Student: The target is an ORC1/DEAH AAA+ ATPase domain-containing protein from Actinomycetes, possibly just one domain of it.

Target sequence: MTRGPITPTEAADDEGADHYLNLPGAHVVATDALLAVRDNLADVIEAKAMMCVHGDAGLGKTLSVNTSLREQPAGSVCRVQFRARPTPRDIRHTLFEALAIGGDPPRKPIEFDRVLKDVLAERFRVLVCDEAQWMSRECFEYWRHLWDDRFTDMAIVFVGGGDCYEVLRREPMLSSRVYVWQEFRRMPRAQVLRVIPAYHRIWANTDPELIAFADKSAGHGNFRSWAKITAHAARTLDKIGRDTVDGDVLGYVFSKLSGRSS

Starting nanobody, numbered sequentially: EVQLVESGGGLVQAGGSLRLSCAASGFTFSDYPMTWYRQAPGKEREWVAAIFSNGPTRYADSVKGRFTISRDNSKNTVYLQMNSLKPEDTAVYYCNVLVLQDGGSNKNYWGQGTQVTVSS

This is the structural model for those sequences.
């Protein structure tokens, strides 16, 4: 069930995008977590169920979910996210916009809920709620309310930090609706040594011991951290006309990551 | 130890009915959704129905309106009532649960299966 790598775009729009795919020469790699998300999402979609994808920032949760949903029919995936602590009113308005509902949003909550439920009943959708750690219990209860409706037709994927996992687990009526739970953890050393050479060409011929050292010192099995290391290393290599990270280049990169500058 | 034991399969004529049962042990039954899958010879395992604890049911389009999933939390048992059976429903039927492990991920558990054969 392994999917091939995806060539990232060279466009430099960092709004809402994963930083580690915006680097020229970076590839999406089939990590153990990505493969698990793909299989788990297939089960959740089939059962029209809820899923919680959780773990620390920078571990590739959003990328893995988005990659796994690429083959869904056009318009069947609806993504929302929240940066502030939303209220149920904020969820209604965000959904109204994300579902591209025409006209003005209803003023009364009962009428608003009716409009949203009618649209969600028209066809199957996968609703992805990213940055779910910002949501309170009341917000999750609102999502459950929409999902529990007799006629709505959807799967819901919550993606977020450990706070979203804790809220969902603590509330029995929410916990009992979540079909699949998936934790993202830091990559173990063996996975780092397999994955990083495939992630970017500057690591492809690098001594595995240097990769292991970089992981112990700075990467810590975290893709966001490795993207930062890779960006600095690629820039340094470009300046000196080389294409492979060695000990000298790595030493320089660490001085920049520690905040030392000239 | 999680165990799932299906029963109630058999041979039935098209248009007939069967009721499958799945007895569950080794986990807090009332906390988890329960599902039925089926697998016909030479085909991939196919999701059939799900029931959420004290919540909604979900059905594959191929069985909607003919099959009913239910549960009895006092008996740790999930049921599949199959009406208006068709030869296409011939398969081994499996009970399934995803049990949350330490660390916050599920582990998948399957029963041994029970054969349903629908004759024309």
């Amino acid at each position: 069930m392994t999917r091939g790598p995806i060539t990232p775009t060279e466009a430099a729009d960092d709004e809402g995008a994963d930083h580690y795919l915006n680097l020229p020469g970076a590839h999406v790699v089939a990590t153990d977590a990505l493969l698990a998300v793909r299989d788990n999402l297939a089960d959740v979609i089939e059962a029209k169920a809820m899923m919680c994808v959780h773990g620390d920032a920078g571990l590739g949760k959003t990328l893995s979910v988005n990659t796994s949903l690429r083959e869904q029919p056009a318009g069947s995936v609806c993504r929302v996210q929240f940066r502030a602590r939303p209220t149920p009113r904020d969820i209604r308005h965000t959904l109204f916009e994300a579902l591209a509902i025409g006209g003005d949003p209803p003023r009364k909550p009962i009428e608003f809920d009716r409009v949203l439920k009618d649209v969600l009943a028209e066809r199957f959708r996968v609703l992805v709620c990213d940055e779910a750690q910002w949501m309170s219990r009341e917000c999750f209860e609102y999502w459950r309310h929409l999902w529990d409706d007799r006629f709505t037709d959807m799967a819901i994927v919550f993606v977020g930090g450990g706070d979203c996992y804790e809220v969902l687990r603590r509330e029995p009526m929410l916990s009992s609706r979540v079909y699949v739970w998936q934790e993202f953890r830091r990559m173990p050393r063996a996975q780092v040594l397999r994955v990083i050479p495939a992630y970017h060409r500057i690591w492809a011929n690098t001594d595995p011991e240097l990769i292991a050292f970089a992981d112990k010192s700075a990467g810590h099995g975290n893709f966001r951290s490795w993207a930062k290391i890779t960006a600095h290393a690629a820039r340094t290599l470009d300046k000196i006309g080389r294409d492979t990270v060695d000990g000298d280049v790595l030493g320089y990169v660490f001085s920049k990551l520690s905040g030392r500058s000239s | 130890e999680v165990q799932l034991v299906e029963s109630g399969g058999g041979l039935v004529q098209a248009g007939g009915s069967l009721r499958l049962s799945c007895a569950a042990s080794g986990f807090t039954f009332s906390d988890y959704p329960m599902t039925w899958y089926r697998q016909a010879p030479g085909k991939e395992r196919e999701w059939v129905a799900a029931i959420f604890s004290n919540g909604p049911t979900r059905y594959a389009d191929s069985v909607k309106g003919r099959f009913t999933i239910s549960r009895d939390n006092s008996k740790n048992t999930v049921y599949l009532q199959m009406n208006s059976l068709k030869p296409e429903d011939t398969a081994v039927y499996y009970c399934n649960v995803l049990v949350l492990q330490d660390g916050g991920s599920n582990k998948n558990y399957w029963g041994q299966g029970t054969q349903v054969t629908v004759s024309s």

Where does it sit?

Tutor: Along the target's Tyr179 to Glu183, mostly strand, and against helices bearing Glu46, Trp147, Arg169 and Arg177. All structures and binding effects here are computed, not measured, and may be mistaken.

Student: The nanobody's Thr35 packs on target Tyr179, and its Ser105 hydrogen-bonds to the target's Glu183 backbone. Do glutamine in place of Thr35 and arginine in place of Ser105 favour the complex?

Tutor: They strongly disfavour it in the prediction, leaving no reliable pose. Either longer side chain might crowd the interface.

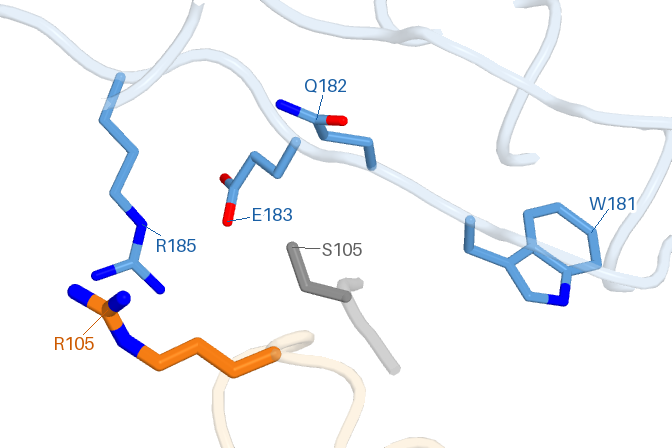
Arginine in place of Ser105, overlaid on the parent's pose near Glu183, with old side chains gray, new ones orange and target residues blue. These views use one predicted model apiece and draw its polar contacts as dashes; some don't hold up in repeat predictions, and the text doesn't count them.

Student: Pro33, in CDR1, also rests on target Tyr179. Is isoleucine in place of Pro33 likely to hurt?

Tutor: Yes, predicted binding falls sharply, and the placement becomes uncertain. Proline's compact ring may suit this spot.

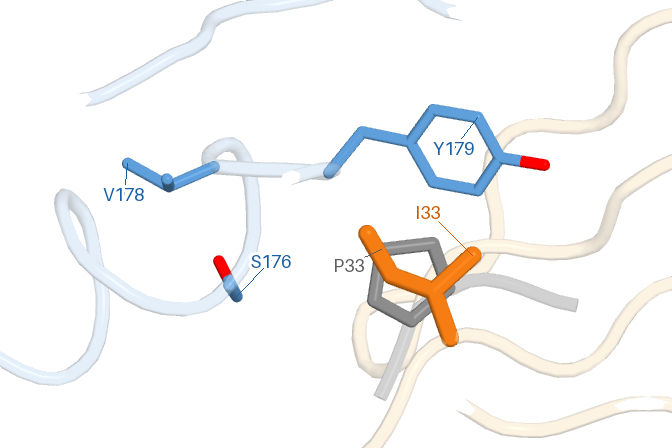
Isoleucine in place of Pro33, near target Tyr179.

Student: In CDR3, Gly103 grazes target His54, Glu183 and Arg185, and Ser105 bonds to Glu183. Does a variant with proline in place of Gly103 and tyrosine in place of Ser105 outperform the parent, our best design so far?

Tutor: No, it is predicted to do far worse, with no dependable pose. Stiffness or bulk could be distorting the loop.

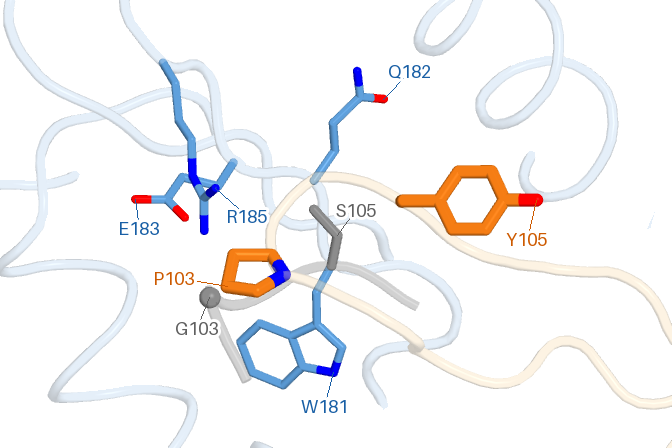
Proline in place of Gly103 and tyrosine in place of Ser105, near target Glu183 and Arg185.

Student: Phe52, in CDR2, lies against target Trp147 and Arg177. Is asparagine in place of Phe52 bad news?

Tutor: Very bad news for modelled binding; no convincing complex emerges. A small amide probably cannot replace the ring's broad contact.

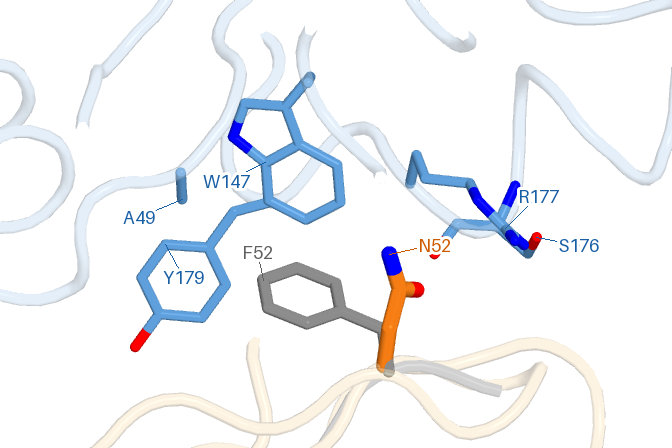
Asparagine in place of Phe52, overlaid on the parent's pose near target Trp147 and Arg177.

Student: Pro56 and Arg58 both pack on target Trp147, and Arg58 bonds to its backbone. Which way does binding move with arginine in place of Pro56 and lysine in place of Arg58?

Tutor: Downward, as predicted. Arg56 bonds to the backbones of target Asp148, Asp149 and Thr152, but Lys58 lacks the Trp147 bond and Phe52 leaves target Arg177. Those losses may outweigh the gains.

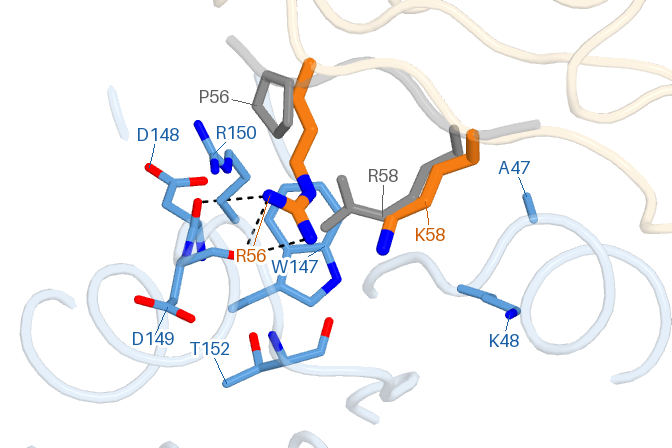
Arginine in place of Pro56 and lysine in place of Arg58, near target Trp147 and Asp148.

Student: Pro33 sits on target Tyr179, while Asn54 only brushes target Arg177. Would you keep leucine in place of Pro33 with glutamate in place of Asn54?

Tutor: Drop them; expected binding suffers badly, and no trustworthy pose remains. Leucine may fit poorly, but glutamate could also be responsible.

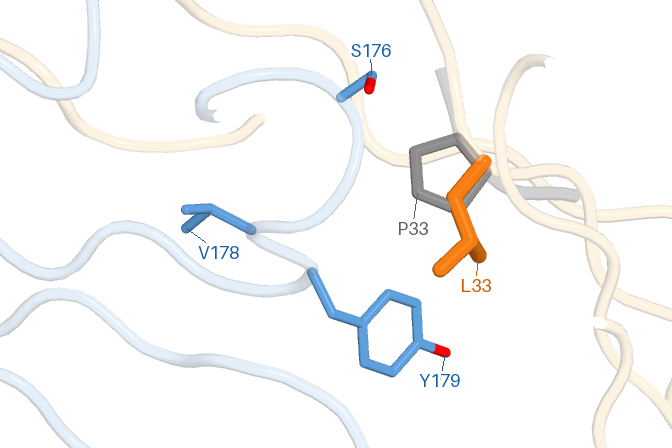
Leucine in place of Pro33, near target Tyr179.

Student: Asn106, in CDR3, packs on target Val180 and Trp181 and hydrogen-bonds to the Trp181 backbone. Is the complex favoured by threonine in place of Asn106?

Tutor: It is favoured in the model, so this variant becomes the parent. Thr106 retains the bonds and the Val180 contact, though not the Trp181 packing. Small, branched threonine suits extended backbones and may steady the pairing with the target's strand.

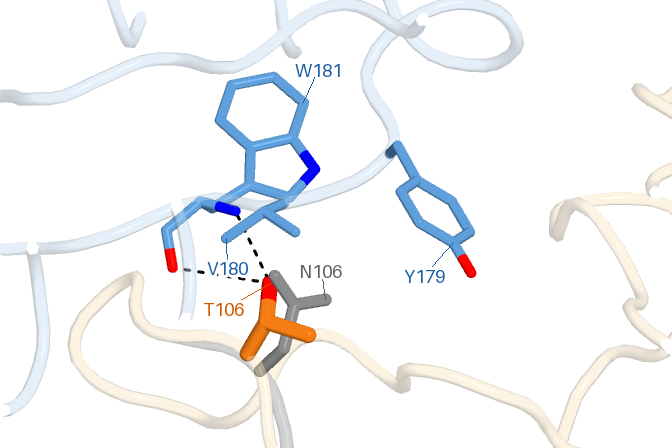
Threonine in place of Asn106, near target Val180 and Trp181.

Student: On this parent, is isoleucine in place of Pro33, the residue on target Tyr179, likely to hurt?

Tutor: Yes, binding is computed to weaken. Ile33 still touches Tyr179, but Asn54 loses a backbone bond to target Arg177 and Pro56 leaves target Trp147, suggesting that CDR2 shifts.

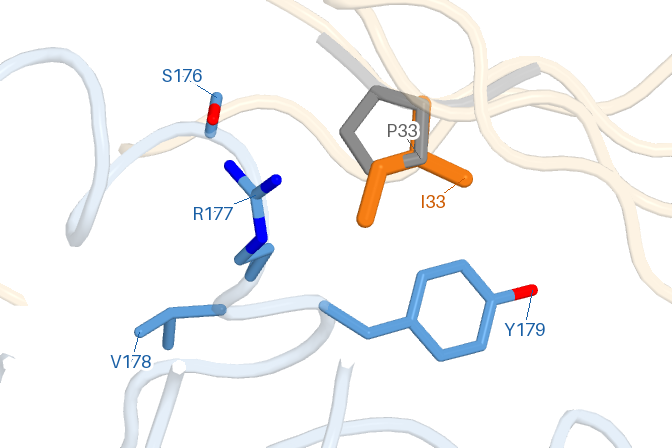
Isoleucine in place of Pro33, near target Arg177 and Tyr179.

Student: Asp31, in CDR1, hardly meets target Ser176; Ser105 bonds to target Glu183. Does valine in place of Asp31 with alanine in place of Ser105 beat the parent?

Tutor: No, it falls far behind in predicted binding and has no credible pose. Losing serine's hydroxyl may matter, though valine's share is unknown.

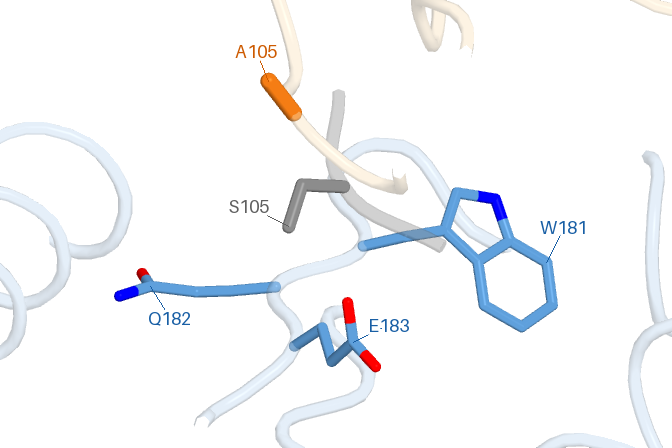
Alanine in place of Ser105, overlaid on the parent's pose near target Glu183.

Student: Pro33 and CDR3's Leu98 both contact target Tyr179. Are isoleucine in place of Pro33 and arginine in place of Leu98 bad news?

Tutor: No, the prediction is good news, and both carry forward. Arg98 forms a salt bridge with target Asp43 and hydrogen-bonds to Tyr179, as the nanobody's Tyr37 and Asn96 now do. Ile33 also reaches target Ser176 and Arg177. Since isoleucine alone sets this same parent back, arginine probably drives the gain by adding polar partners to the packing.

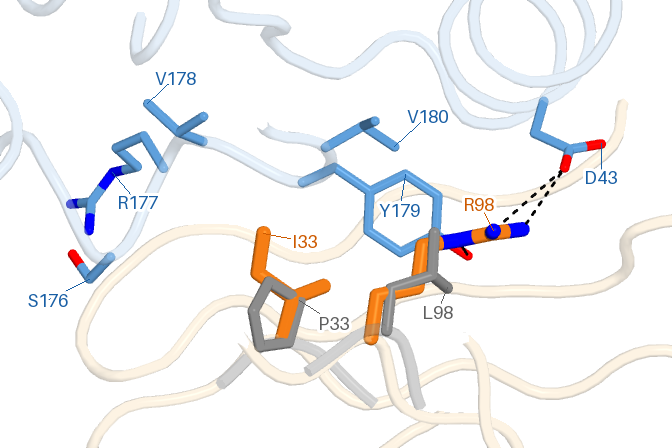
Arginine in place of Leu98 and isoleucine in place of Pro33, near target Asp43 and Tyr179.

Student: Asn96 bonds to target Tyr179, and Thr106 to target Trp181. Where does binding go with tryptophan in place of Asn96 and tyrosine in place of Thr106?

Tutor: Steeply downward in the model, with no settled pose. There may be too little room for these rings.

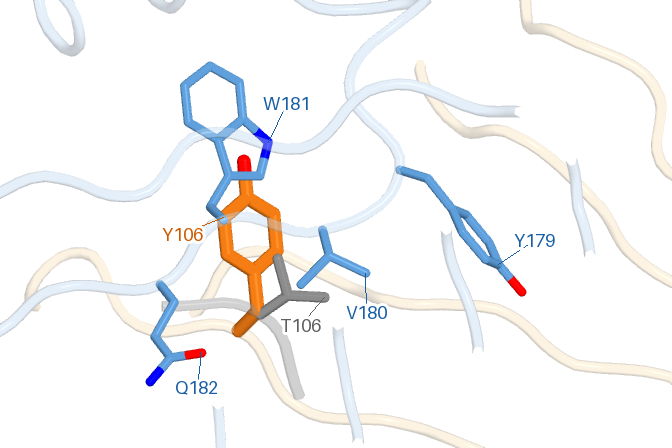
Tyrosine in place of Thr106, overlaid on the parent's pose near target Val180 and Trp181.

Student: Asp31 skims target Ser176, and Ser105 holds the target's Glu183 backbone. Would you keep glycine in place of Asp31 with lysine in place of Ser105?

Tutor: Drop them; predicted binding is much poorer. Lys105 loses the bond and scarcely reaches Glu183, despite their opposite charges. Pro56 and Arg58 also stop packing on target Trp147, so the nanobody may be shifting, through either mutation.

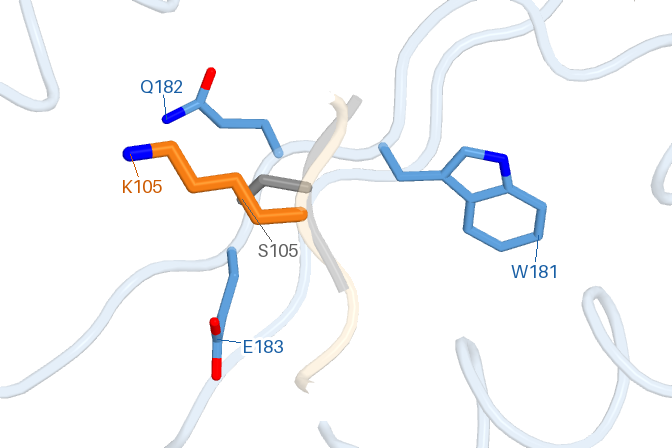
Lysine in place of Ser105, near target Trp181 and Glu183.

Student: Arg58 and Thr106 bond to the target's backbone at Trp147 and Trp181, respectively. Do phenylalanine in place of Arg58 and leucine in place of Thr106 favour the complex?

Tutor: They are computed to disfavour it heavily, and the pose is unresolved. Neither new side chain can hydrogen-bond, which may explain it.

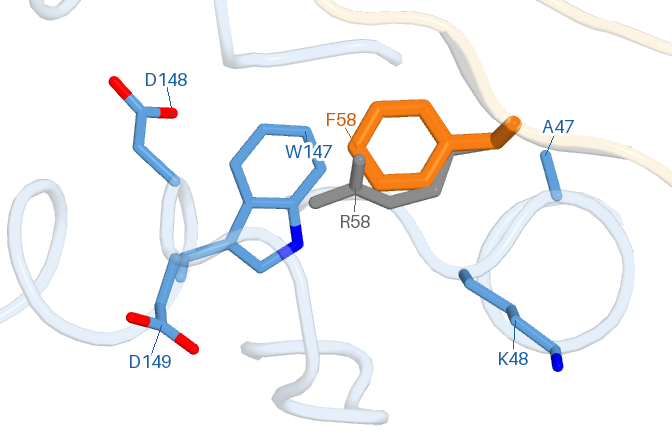
Phenylalanine in place of Arg58, overlaid on the parent's pose near target Trp147.

Student: Arg58 grips target Trp147, while Arg98 engages target Asp43 and Tyr179. Are proline in place of Arg58 and glutamine in place of Arg98 likely to hurt?

Tutor: Yes, weaker binding is expected. Pro58 loses Trp147. Gln98 still bonds to Asp43, but without a salt bridge, and neither it nor Tyr37 bonds to Tyr179. Either arginine could be the costlier loss.

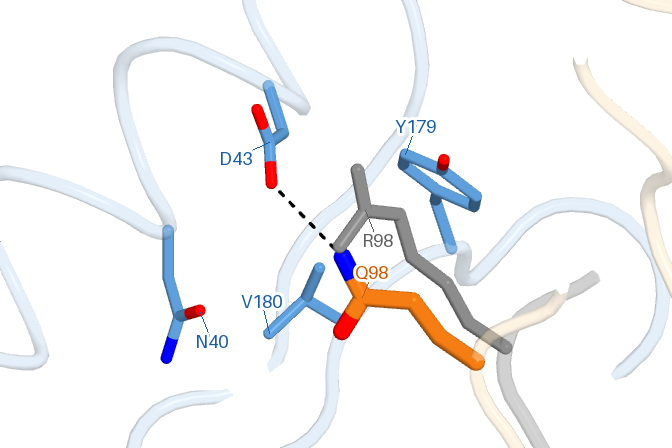
Glutamine in place of Arg98, near target Asp43 and Tyr179.

Student: In CDR2, Asn54 lightly touches target Arg177 and Thr57 has no lasting contact. Does alanine in place of Asn54 with isoleucine in place of Thr57 outperform the parent?

Tutor: It does in the prediction, and becomes the parent. Ala54 bonds to Arg177 through its backbone, as Asn54 does in some earlier designs, while Ile57 stays off the target. The loop may sit better, but the contacts don't show which mutation helps.

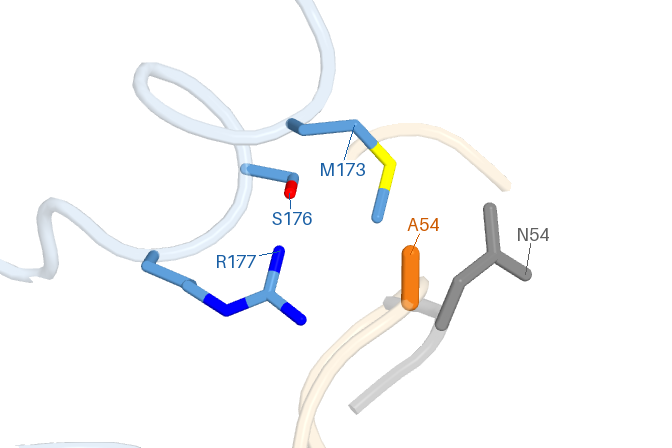
Alanine in place of Asn54, near target Arg177.

Student: Leu100, in CDR3, packs against target Arg169 and Trp181. Is proline in place of Leu100 bad news?

Tutor: Yes, modelled binding declines. Pro100 touches the same residues, so the contacts leave this unexplained; proline may strain the loop.

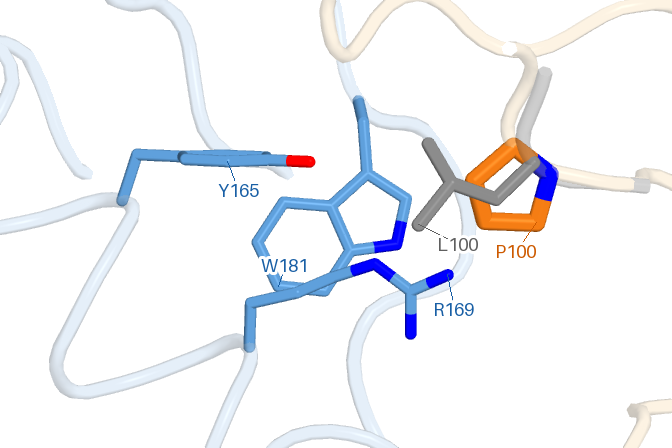
Proline in place of Leu100, near target Arg169 and Trp181.

Student: Given those Leu100 contacts and Ser105's bond to target Glu183, which way does binding move with asparagine in place of Leu100 and alanine in place of Ser105?

Tutor: Far downward, the prediction says, with no reliable placement. Giving up both a hydrophobic side chain and a hydroxyl probably loosens CDR3.

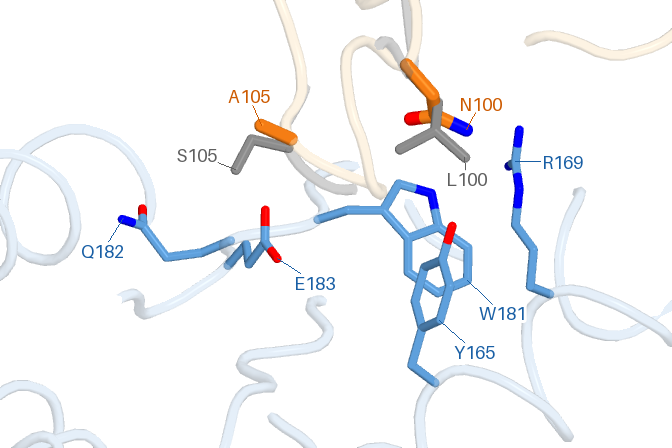
Asparagine in place of Leu100 and alanine in place of Ser105, near target Arg169, Trp181 and Glu183.

Student: Which design is best overall?

Tutor: The one carrying Ile33, Ala54, Ile57, Arg98 and Thr106. It is predicted to bind far better than the starting nanobody, with a confidently modelled interface.

Final sequence: EVQLVESGGGLVQAGGSLRLSCAASGFTFSDYIMTWYRQAPGKEREWVAAIFSAGPIRYADSVKGRFTISRDNSKNTVYLQMNSLKPEDTAVYYCNVRVLQDGGSTKNYWGQGTQVTVSS

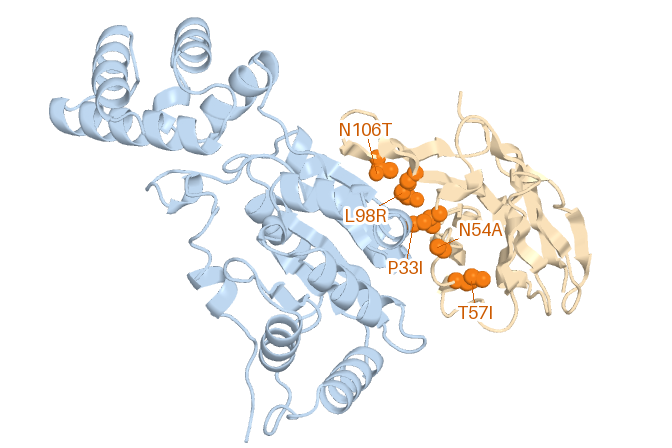
The final complex, with the target pale blue, the nanobody pale orange and side chains that differ from the start as orange spheres.

Student: What does this target want from a binder?

Tutor: The predictions favour surrounding target Tyr179 with hydrogen-bonding side chains, here Thr35, Tyr37, Asn96 and Arg98, whose positive charge also meets target Asp43. Along the target's strand they favour small polar residues, Ser105 and Thr106, bonding to its backbone, with hydrophobic Leu100 against target Arg169 and Trp181. Around target Trp147 they favour aromatic Phe52, compact Pro56 and hydrogen-bonding Arg58.

They argue against a small polar residue at nanobody position 52, proline at 100, and isoleucine at 33 without Arg98. Replacing Ser105 or Arg58, or putting bulk at 106, also looks unfavourable, though that evidence comes only from paired mutations.